A helical minibinder against a DUF3617 family protein

The target is a DUF3617 family protein from Rhodobacterales, possibly a single domain of it. Its site is a largely hydrophobic surface of strands, flanked by helices and loops and edged with charged side chains. The binder, 76 residues long, meets it mainly through its first helix.

Target sequence: MIRLLCLLASSALGATHLYAQEHNFEVEPGQWRFEDSFNVPGLRIADSRTTTKCLAEDDDVQKSLSEIIRDMTGGRDNDCNVSNMSQLPGSISLDIACQTSEAGFQLQSSGRMRYEYGRTSYSGAMSGSLVLQGQEFPYEGQAFAERIGDC

Starting binder: MKKKLLKQIGDFFMFGLKVIIVTAIKEAKKLAKNGEMSSDETEKIIKAAASFVKKWRYMGVDEETVDEIEEEIKKD

Predicted starting complex, target first:
């Protein structure tokens, strides 16, 4: 009884930290099919794509999701902030808010992304709203991916 | 260490952002044709989108996504 209680206490702290660092966001390399969709119902516009990519072993850069999104959106003029990030085994969720104020152009967005994943597949969703010239438009998107073989 | 899922989350975000920007360009042009938005306001939106394209090409963002935004900018 006493040794079991000690194991539970230490494993709770250590496992949580190691699990978050060693297992975060890893999927198996190989040939993957991606099916993405995004729509703005209030504008009756939808777009989707199906792509196939080889996910290789060769990326060894350690970046947080906030750093990846900031780099991809070009920094200060398109400031995006990630918040409320929650990670559990096989799932991640986060809020994202972006703002731009370039030359009288006003585009603001806020939303939430949520992913469920394993080593060979994932499904993700994004939803929120954007404000364009004072008008608010809800948006939504879905991302599905599956490993389909070796490269 | 590999962070393949994080990169894919970023790529999906960029896809959504592309659709948002293309949507904004299309709506601005529609409103301008209907007389509901001035040509000056439309030009500002187009200029801002062009600034995004230029910045993203410099940063090495997905060229296909950037090309699609630029193509929409150039449409009549």
């Amino acid at each position: 009884m006493i040794r079991l209680l000690c194991l539970l206490a230490s494993s709770a702290l250590g496992a949580t930290h190691l699990y978050a660092q060693e297992h975060n966001f890893e999927v198996e390399p190989g040939q993957w099919r991606f099916e993405d969709s995004f729509n703005v119902p209030g504008l009756r516009i939808a777009d989707s794509r199906t792509t196939t990519k080889c996910l290789a072993e060769d990326d060894d850069v350690q970046k947080s999701l906030s750093e990846i999104i900031r780099d991809m959106t070009g920094g200060r003029d398109n400031d995006c902030n990630v918040s409320n990030m929650s990670q559990l085994p096989g799932s991640i969720s986060l809020d994202i808010a972006c703002q731009t104020s370039e030359a009288g152009f006003q585009l603001q967005s806020s939303g939430r992304m949520r992913y469920e994943y394993g080593r060979t597949s994932y499904s993700g969703a994004m939803s929120g709203s954007l404000v364009l010239q004072g008008q608010e438009f809800p948006y939504e998107g879905q991302a599905f991916a599956e490993r389909i073989g070796d490269c | 260490m590999k962070k393949k899922l994080l990169k894919q989350i970023g790529d999906f975000f960029m896809f959504g952002l592309k659709v948002i920007i293309v949507t904004a360009i299309k709506e601005a042009k529609k409103l301008a044709k209907n007389g509901e938005m001035s040509s000056d306001e439309t030009e500002k939106i187009i200029k801002a989108a062009a600034s995004f394209v230029k910045k993203w090409r410099y940063m090495g963002v997905d060229e296909e996504t950037v090309d699609e935004i630029e193509e929409e900018i150039k449409k009549d």

All structures and binding effects here are predictions from modelled interfaces, not measurements. Each candidate is made from, and compared with, the best design so far, called the incumbent. Mutated positions belong to the binder, and the residues they contact belong to the target.

The first candidate carries L5Y, Q8E and M59L. L5 rests against F25, Y115, Y117 and Y122, Q8 lies on F34 and Y122, and M59 only grazes the target. Predicted affinity falls. Y5 hydrogen-bonds to Q87 and E8 pairs with K53, but these polar gains may not repay the lost packing on the target's tyrosines.

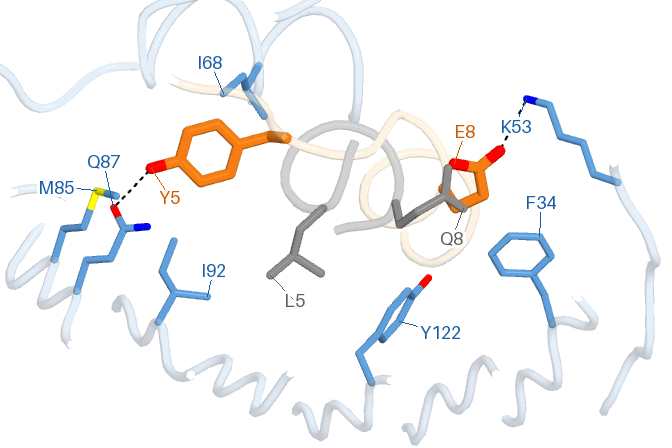
L5Y and Q8E near F34, K53, Q87 and Y122, with old side chains gray, new ones orange and target residues blue. In every panel, a dashed line is a polar contact in that particular model; some don't hold up in repeat predictions, and the text doesn't count them.

G16K replaces a glycine that just brushes F38 and M126. The calculation strongly disfavors it and yields no reliable bound structure. A long, charged side chain probably cannot fit where the helix passes so close to hydrophobic residues.

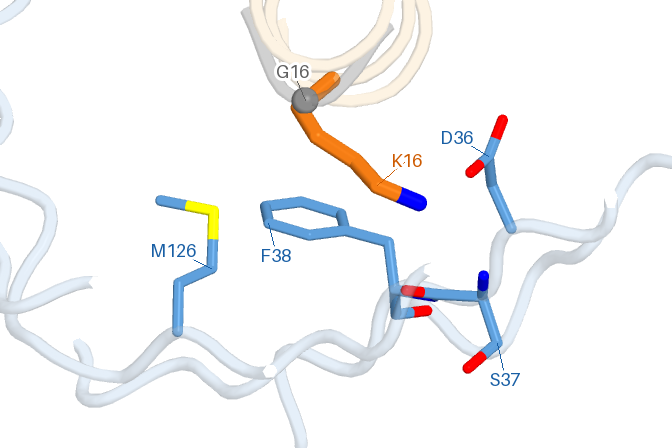
G16K with target D36, S37, F38 and M126.

Next come K3F, L5Q and F12Y. K3 hydrogen-bonds to the K63 backbone, L5 occupies its aromatic cluster, and F12 lies among D36, M113, M126 and G141 to A143. The modelled interface deteriorates. Y12 keeps its packing and adds backbone hydrogen bonds, while F3 trades its bond for packing. Q5 leaves the cluster, a plausible source of the loss.

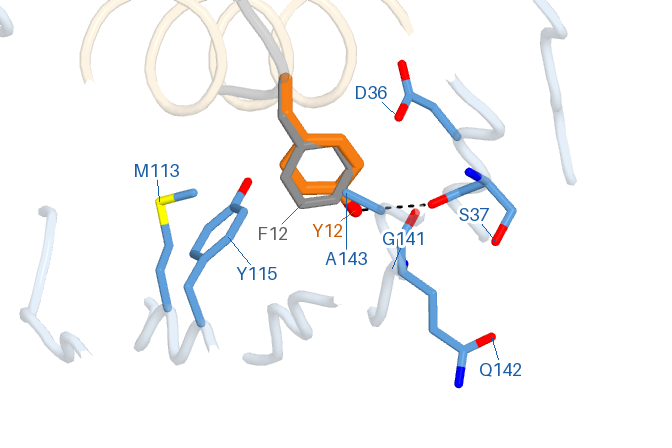
F12Y with target D36, S37, M113 and Q142.

K4F, I20V and K55R alter a lysine lying on V27, P29, L55 and A56, an isoleucine on F38 and L130, and a lysine beside G74. The prediction hardly moves, and the incumbent stays. F4 reaches F34 and Y122, V20 keeps its hydrophobic partners, and R55 pairs with D79. Losing the salt bridge from binder D11 to target K53 may offset these contacts.

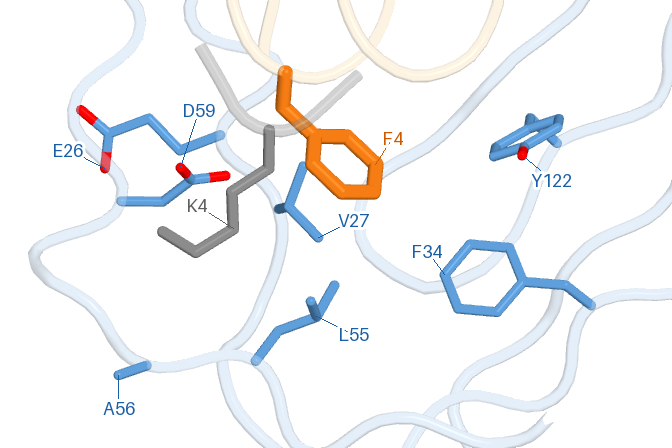
K4F with target V27, F34, L55 and Y122.

Another candidate combines K4W, V19Y and S51K. K4 has the same partners as before, V19 touches F38 and D47, and S51 touches E102. The modelled interaction gets weaker. W4 settles against W32, F34 and Y122, Y19 extends to V40 and I45, and K51 pairs with E102. Binder F15 loses D47, perhaps crowded by Y19, but the contacts identify no clear culprit.

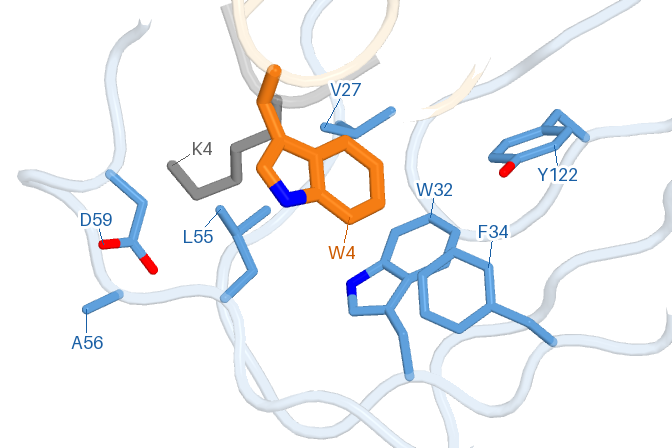
K4W with target V27, W32, F34 and Y122.

Q8K, I9V and K55N change the residues on F34 and Y122, on L65, M113 and Y115, and beside G74, respectively. The predicted effect is negative. V9 retains its partners with less bulk, and N55 bonds to the G74 backbone. K8 gives up Y122 and may sit poorly near the target's positive K53, whose salt bridge with binder D11 disappears.

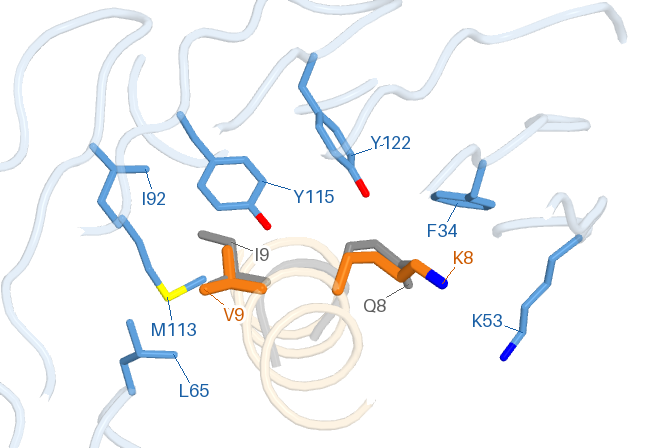
I9V and Q8K with target F34, K53, L65 and M113.

K7Y accompanies F12L and F15L. K7 scarcely meets I68 and M72, whereas F12 covers the patch around M126, and F15 spans D36 to F38 and D47 to R49. Predicted affinity falls sharply, with no dependable placement of the binder. Leucines probably cannot cover these strands as flat rings do, though the mutations are not separated.

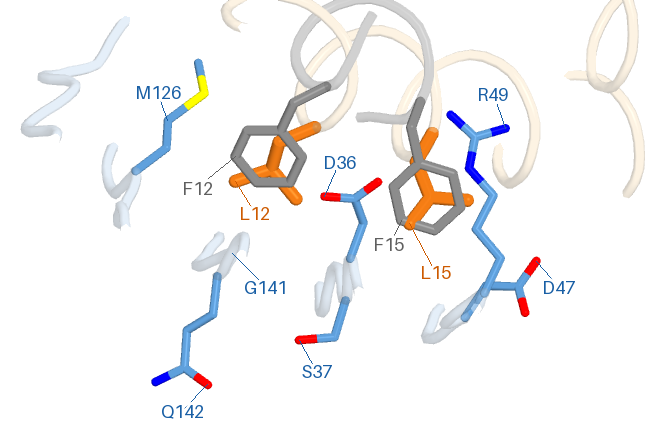
F12L and F15L with target D36, D47, R49 and M126.

F13L and V19N replace a ring touching I69, T73, C80, I96 and C98, and the valine on F38 and D47. The calculation favors the pair, and it becomes the incumbent. L13 packs against I96, M113 and M126, while N19 adds I45 and a hydrogen bond to D47. A better fit at 13, a polar partner for the aspartate, or both could account for the gain.

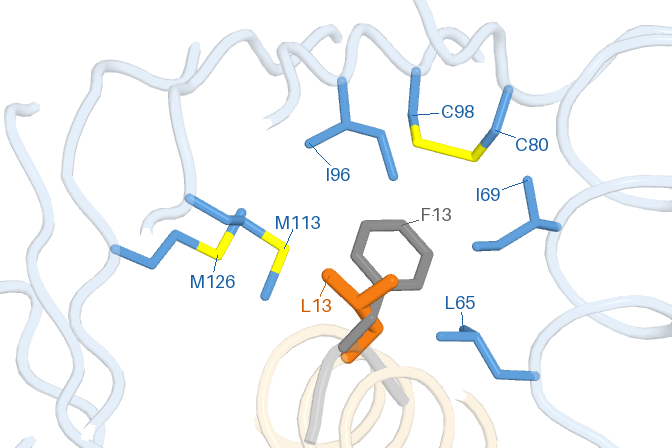
F13L with target I69, C80, I96 and M113.

In this incumbent, L6 touches L65, and I20 touches F38, L107 and L130. With L6I and I20T, the modelled interface deteriorates markedly. I6 gains F25 and I68, but T20 loses F38. A hydroxyl among hydrophobic side chains is the likelier cost, since the earlier candidate with valine here held its ground.

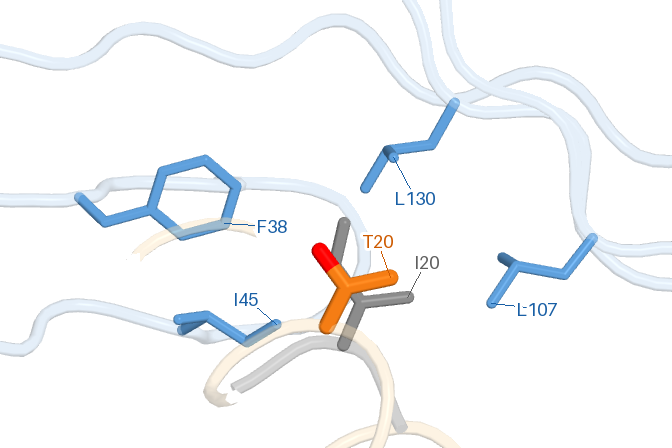
I20T with target F38, I45, L107 and L130.

K7W and D11W replace a lysine barely reaching D60 and an aspartate that pairs with R49 and K53 but lies near the like-charged D36. The predicted effect is about neutral, so neither is kept. W7 covers I68 and M72, and W11 lies on F34, K53 and M72, apparently exchanging salt bridges for packing of similar worth.

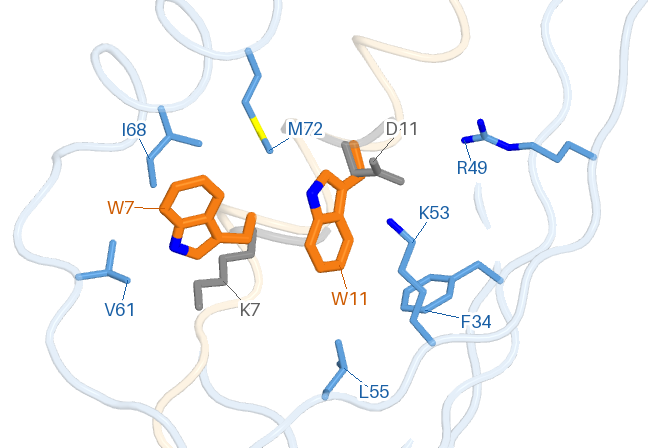
D11W and K7W with target F34, R49, K53 and M72.

K2N, F52Y and V61G follow. K2 touches E26, I92 and Y117, F52 rests on T100, and binder V61 has no lasting partner. Predicted affinity is essentially unchanged, and the incumbent stands. N2 bonds to the backbone of F25 and V27, Y52 bonds to N78, and G61 stays unengaged. These peripheral exchanges seem to balance.

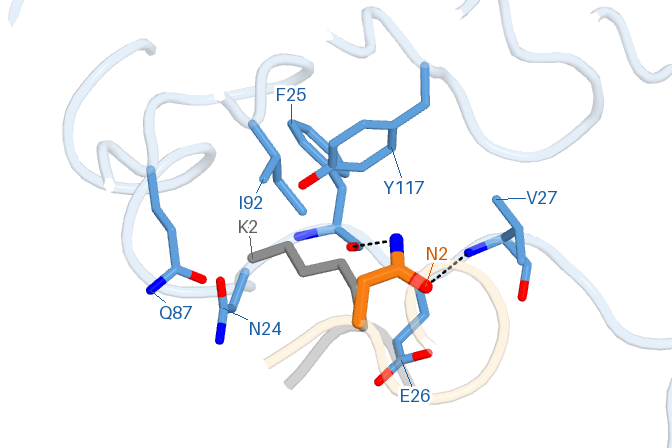
K2N with target F25, E26, V27 and Y117.

K4W returns alongside M14F and F52Q. K4 now pairs with E26 and E57 and lies on V27 and P29, M14 touches M72, and F52 touches T100. The modelled interaction gets stronger, making this the incumbent. The binder shifts, W4 nestles among V27, W32, F34, L55 and Y122, F14 covers I68 and M72, and Q52 barely engages. Added aromatic packing is a reasonable explanation, but W4 made the same contacts in a disfavored candidate and cannot take the credit alone.

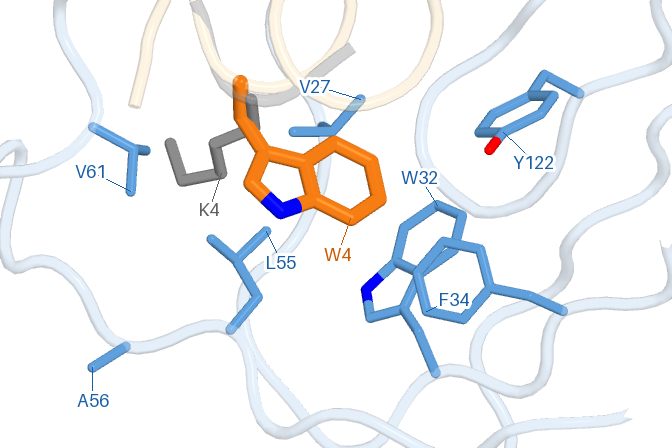
K4W with target V27, W32, F34, L55 and Y122.

L5F and L13M alter leucines that now touch F25, Y117 and Y122, and I96, respectively. The calculation shows no real preference, and both leucines stay. F5 adds Y115 and M13 adds C80, while binder W4 and Q8 lose Y122 as the pose adjusts. Both positions appear to allow some hydrophobic variety.

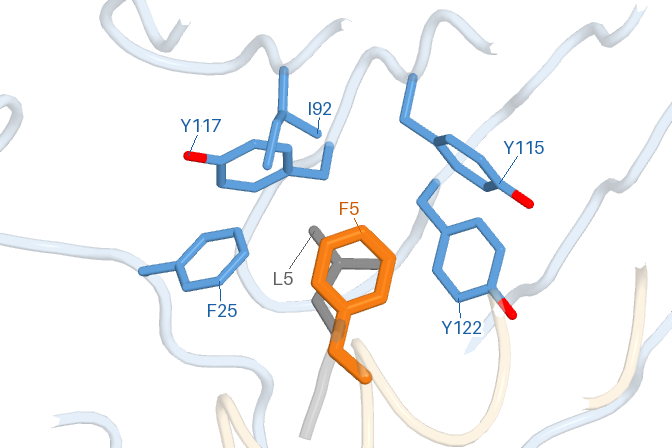
L5F with target F25, Y115, Y117 and Y122.

G10L puts a side chain on a glycine that only skims L65. Predicted affinity rises, and this candidate takes over as incumbent. L10 packs against M72, and in the shifted pose binder K3 bonds to the backbone of D60 and K63. Leucine probably fills spare room and may also steady the helix.

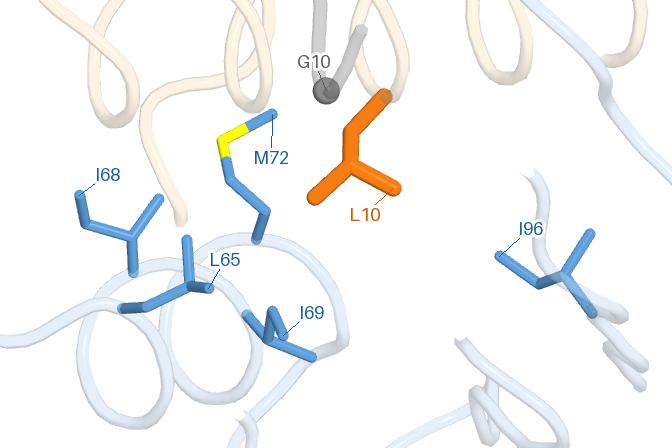
G10L with target L65, I68, I69 and M72.

L17F and E27F change a leucine on C98 and a glutamate without a steady partner. The predicted effect is strongly negative. F17 reaches I96 as well as C98, F27 meets L132, and contacts at the binder's N-terminus rearrange. The larger ring at 17 may push the helix out of position.

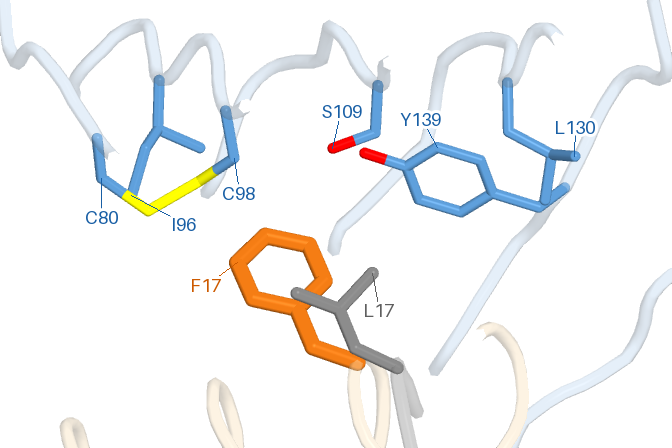
L17F with target C80, I96, C98 and L130.

E27F is also tried alone, replacing the same unengaged glutamate. It is disfavored by the calculation, though less than the pair, suggesting that L17F adds a penalty of its own. F27 finds no steady partner, so local contacts do not explain the loss.

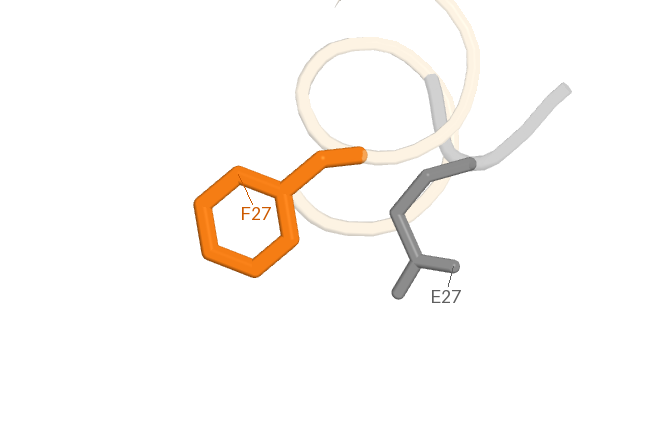
E27F, with no target residue close enough to be drawn.

The best design carries K4W, G10L, F13L, M14F, V19N and F52Q. The calculation favors it greatly over the start and models its interface with confidence.

Final binder: MKKWLLKQILDFLFFGLKNIIVTAIKEAKKLAKNGEMSSDETEKIIKAAASQVKKWRYMGVDEETVDEIEEEIKKD

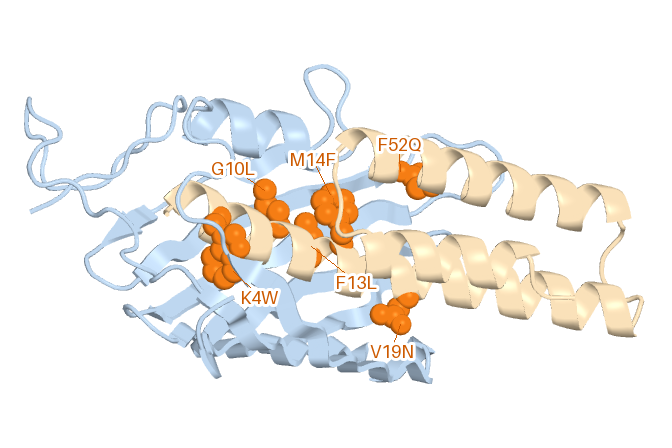
The final complex, with the target pale blue, the binder pale orange and side chains that differ from the start as orange spheres.

Against this target, the predictions favor a first helix with closely fitted hydrophobic side chains. Binder F12 and F15 lay rings across the strands, L5 meets the aromatic cluster around Y117, I9 and L13 pack near M113, and I20 rests by L107 and L130. Leucine at 10, against M72, is the only gain isolated to one mutation. Tryptophan at 4 by W32, phenylalanine at 14 by M72, and asparagine at 19 bonding to D47 are supported only in combination.

The predictions argue against lysine for glycine at 16 and phenylalanine at 27. More tentatively, they discourage polar groups at 5 and 20, lysine at 8, replacing both rings at 12 and 15 with leucine, and extra bulk at 17. Added hydrogen bonds and salt bridges at the margins do not reliably raise predicted affinity, so the fit along the first helix comes first.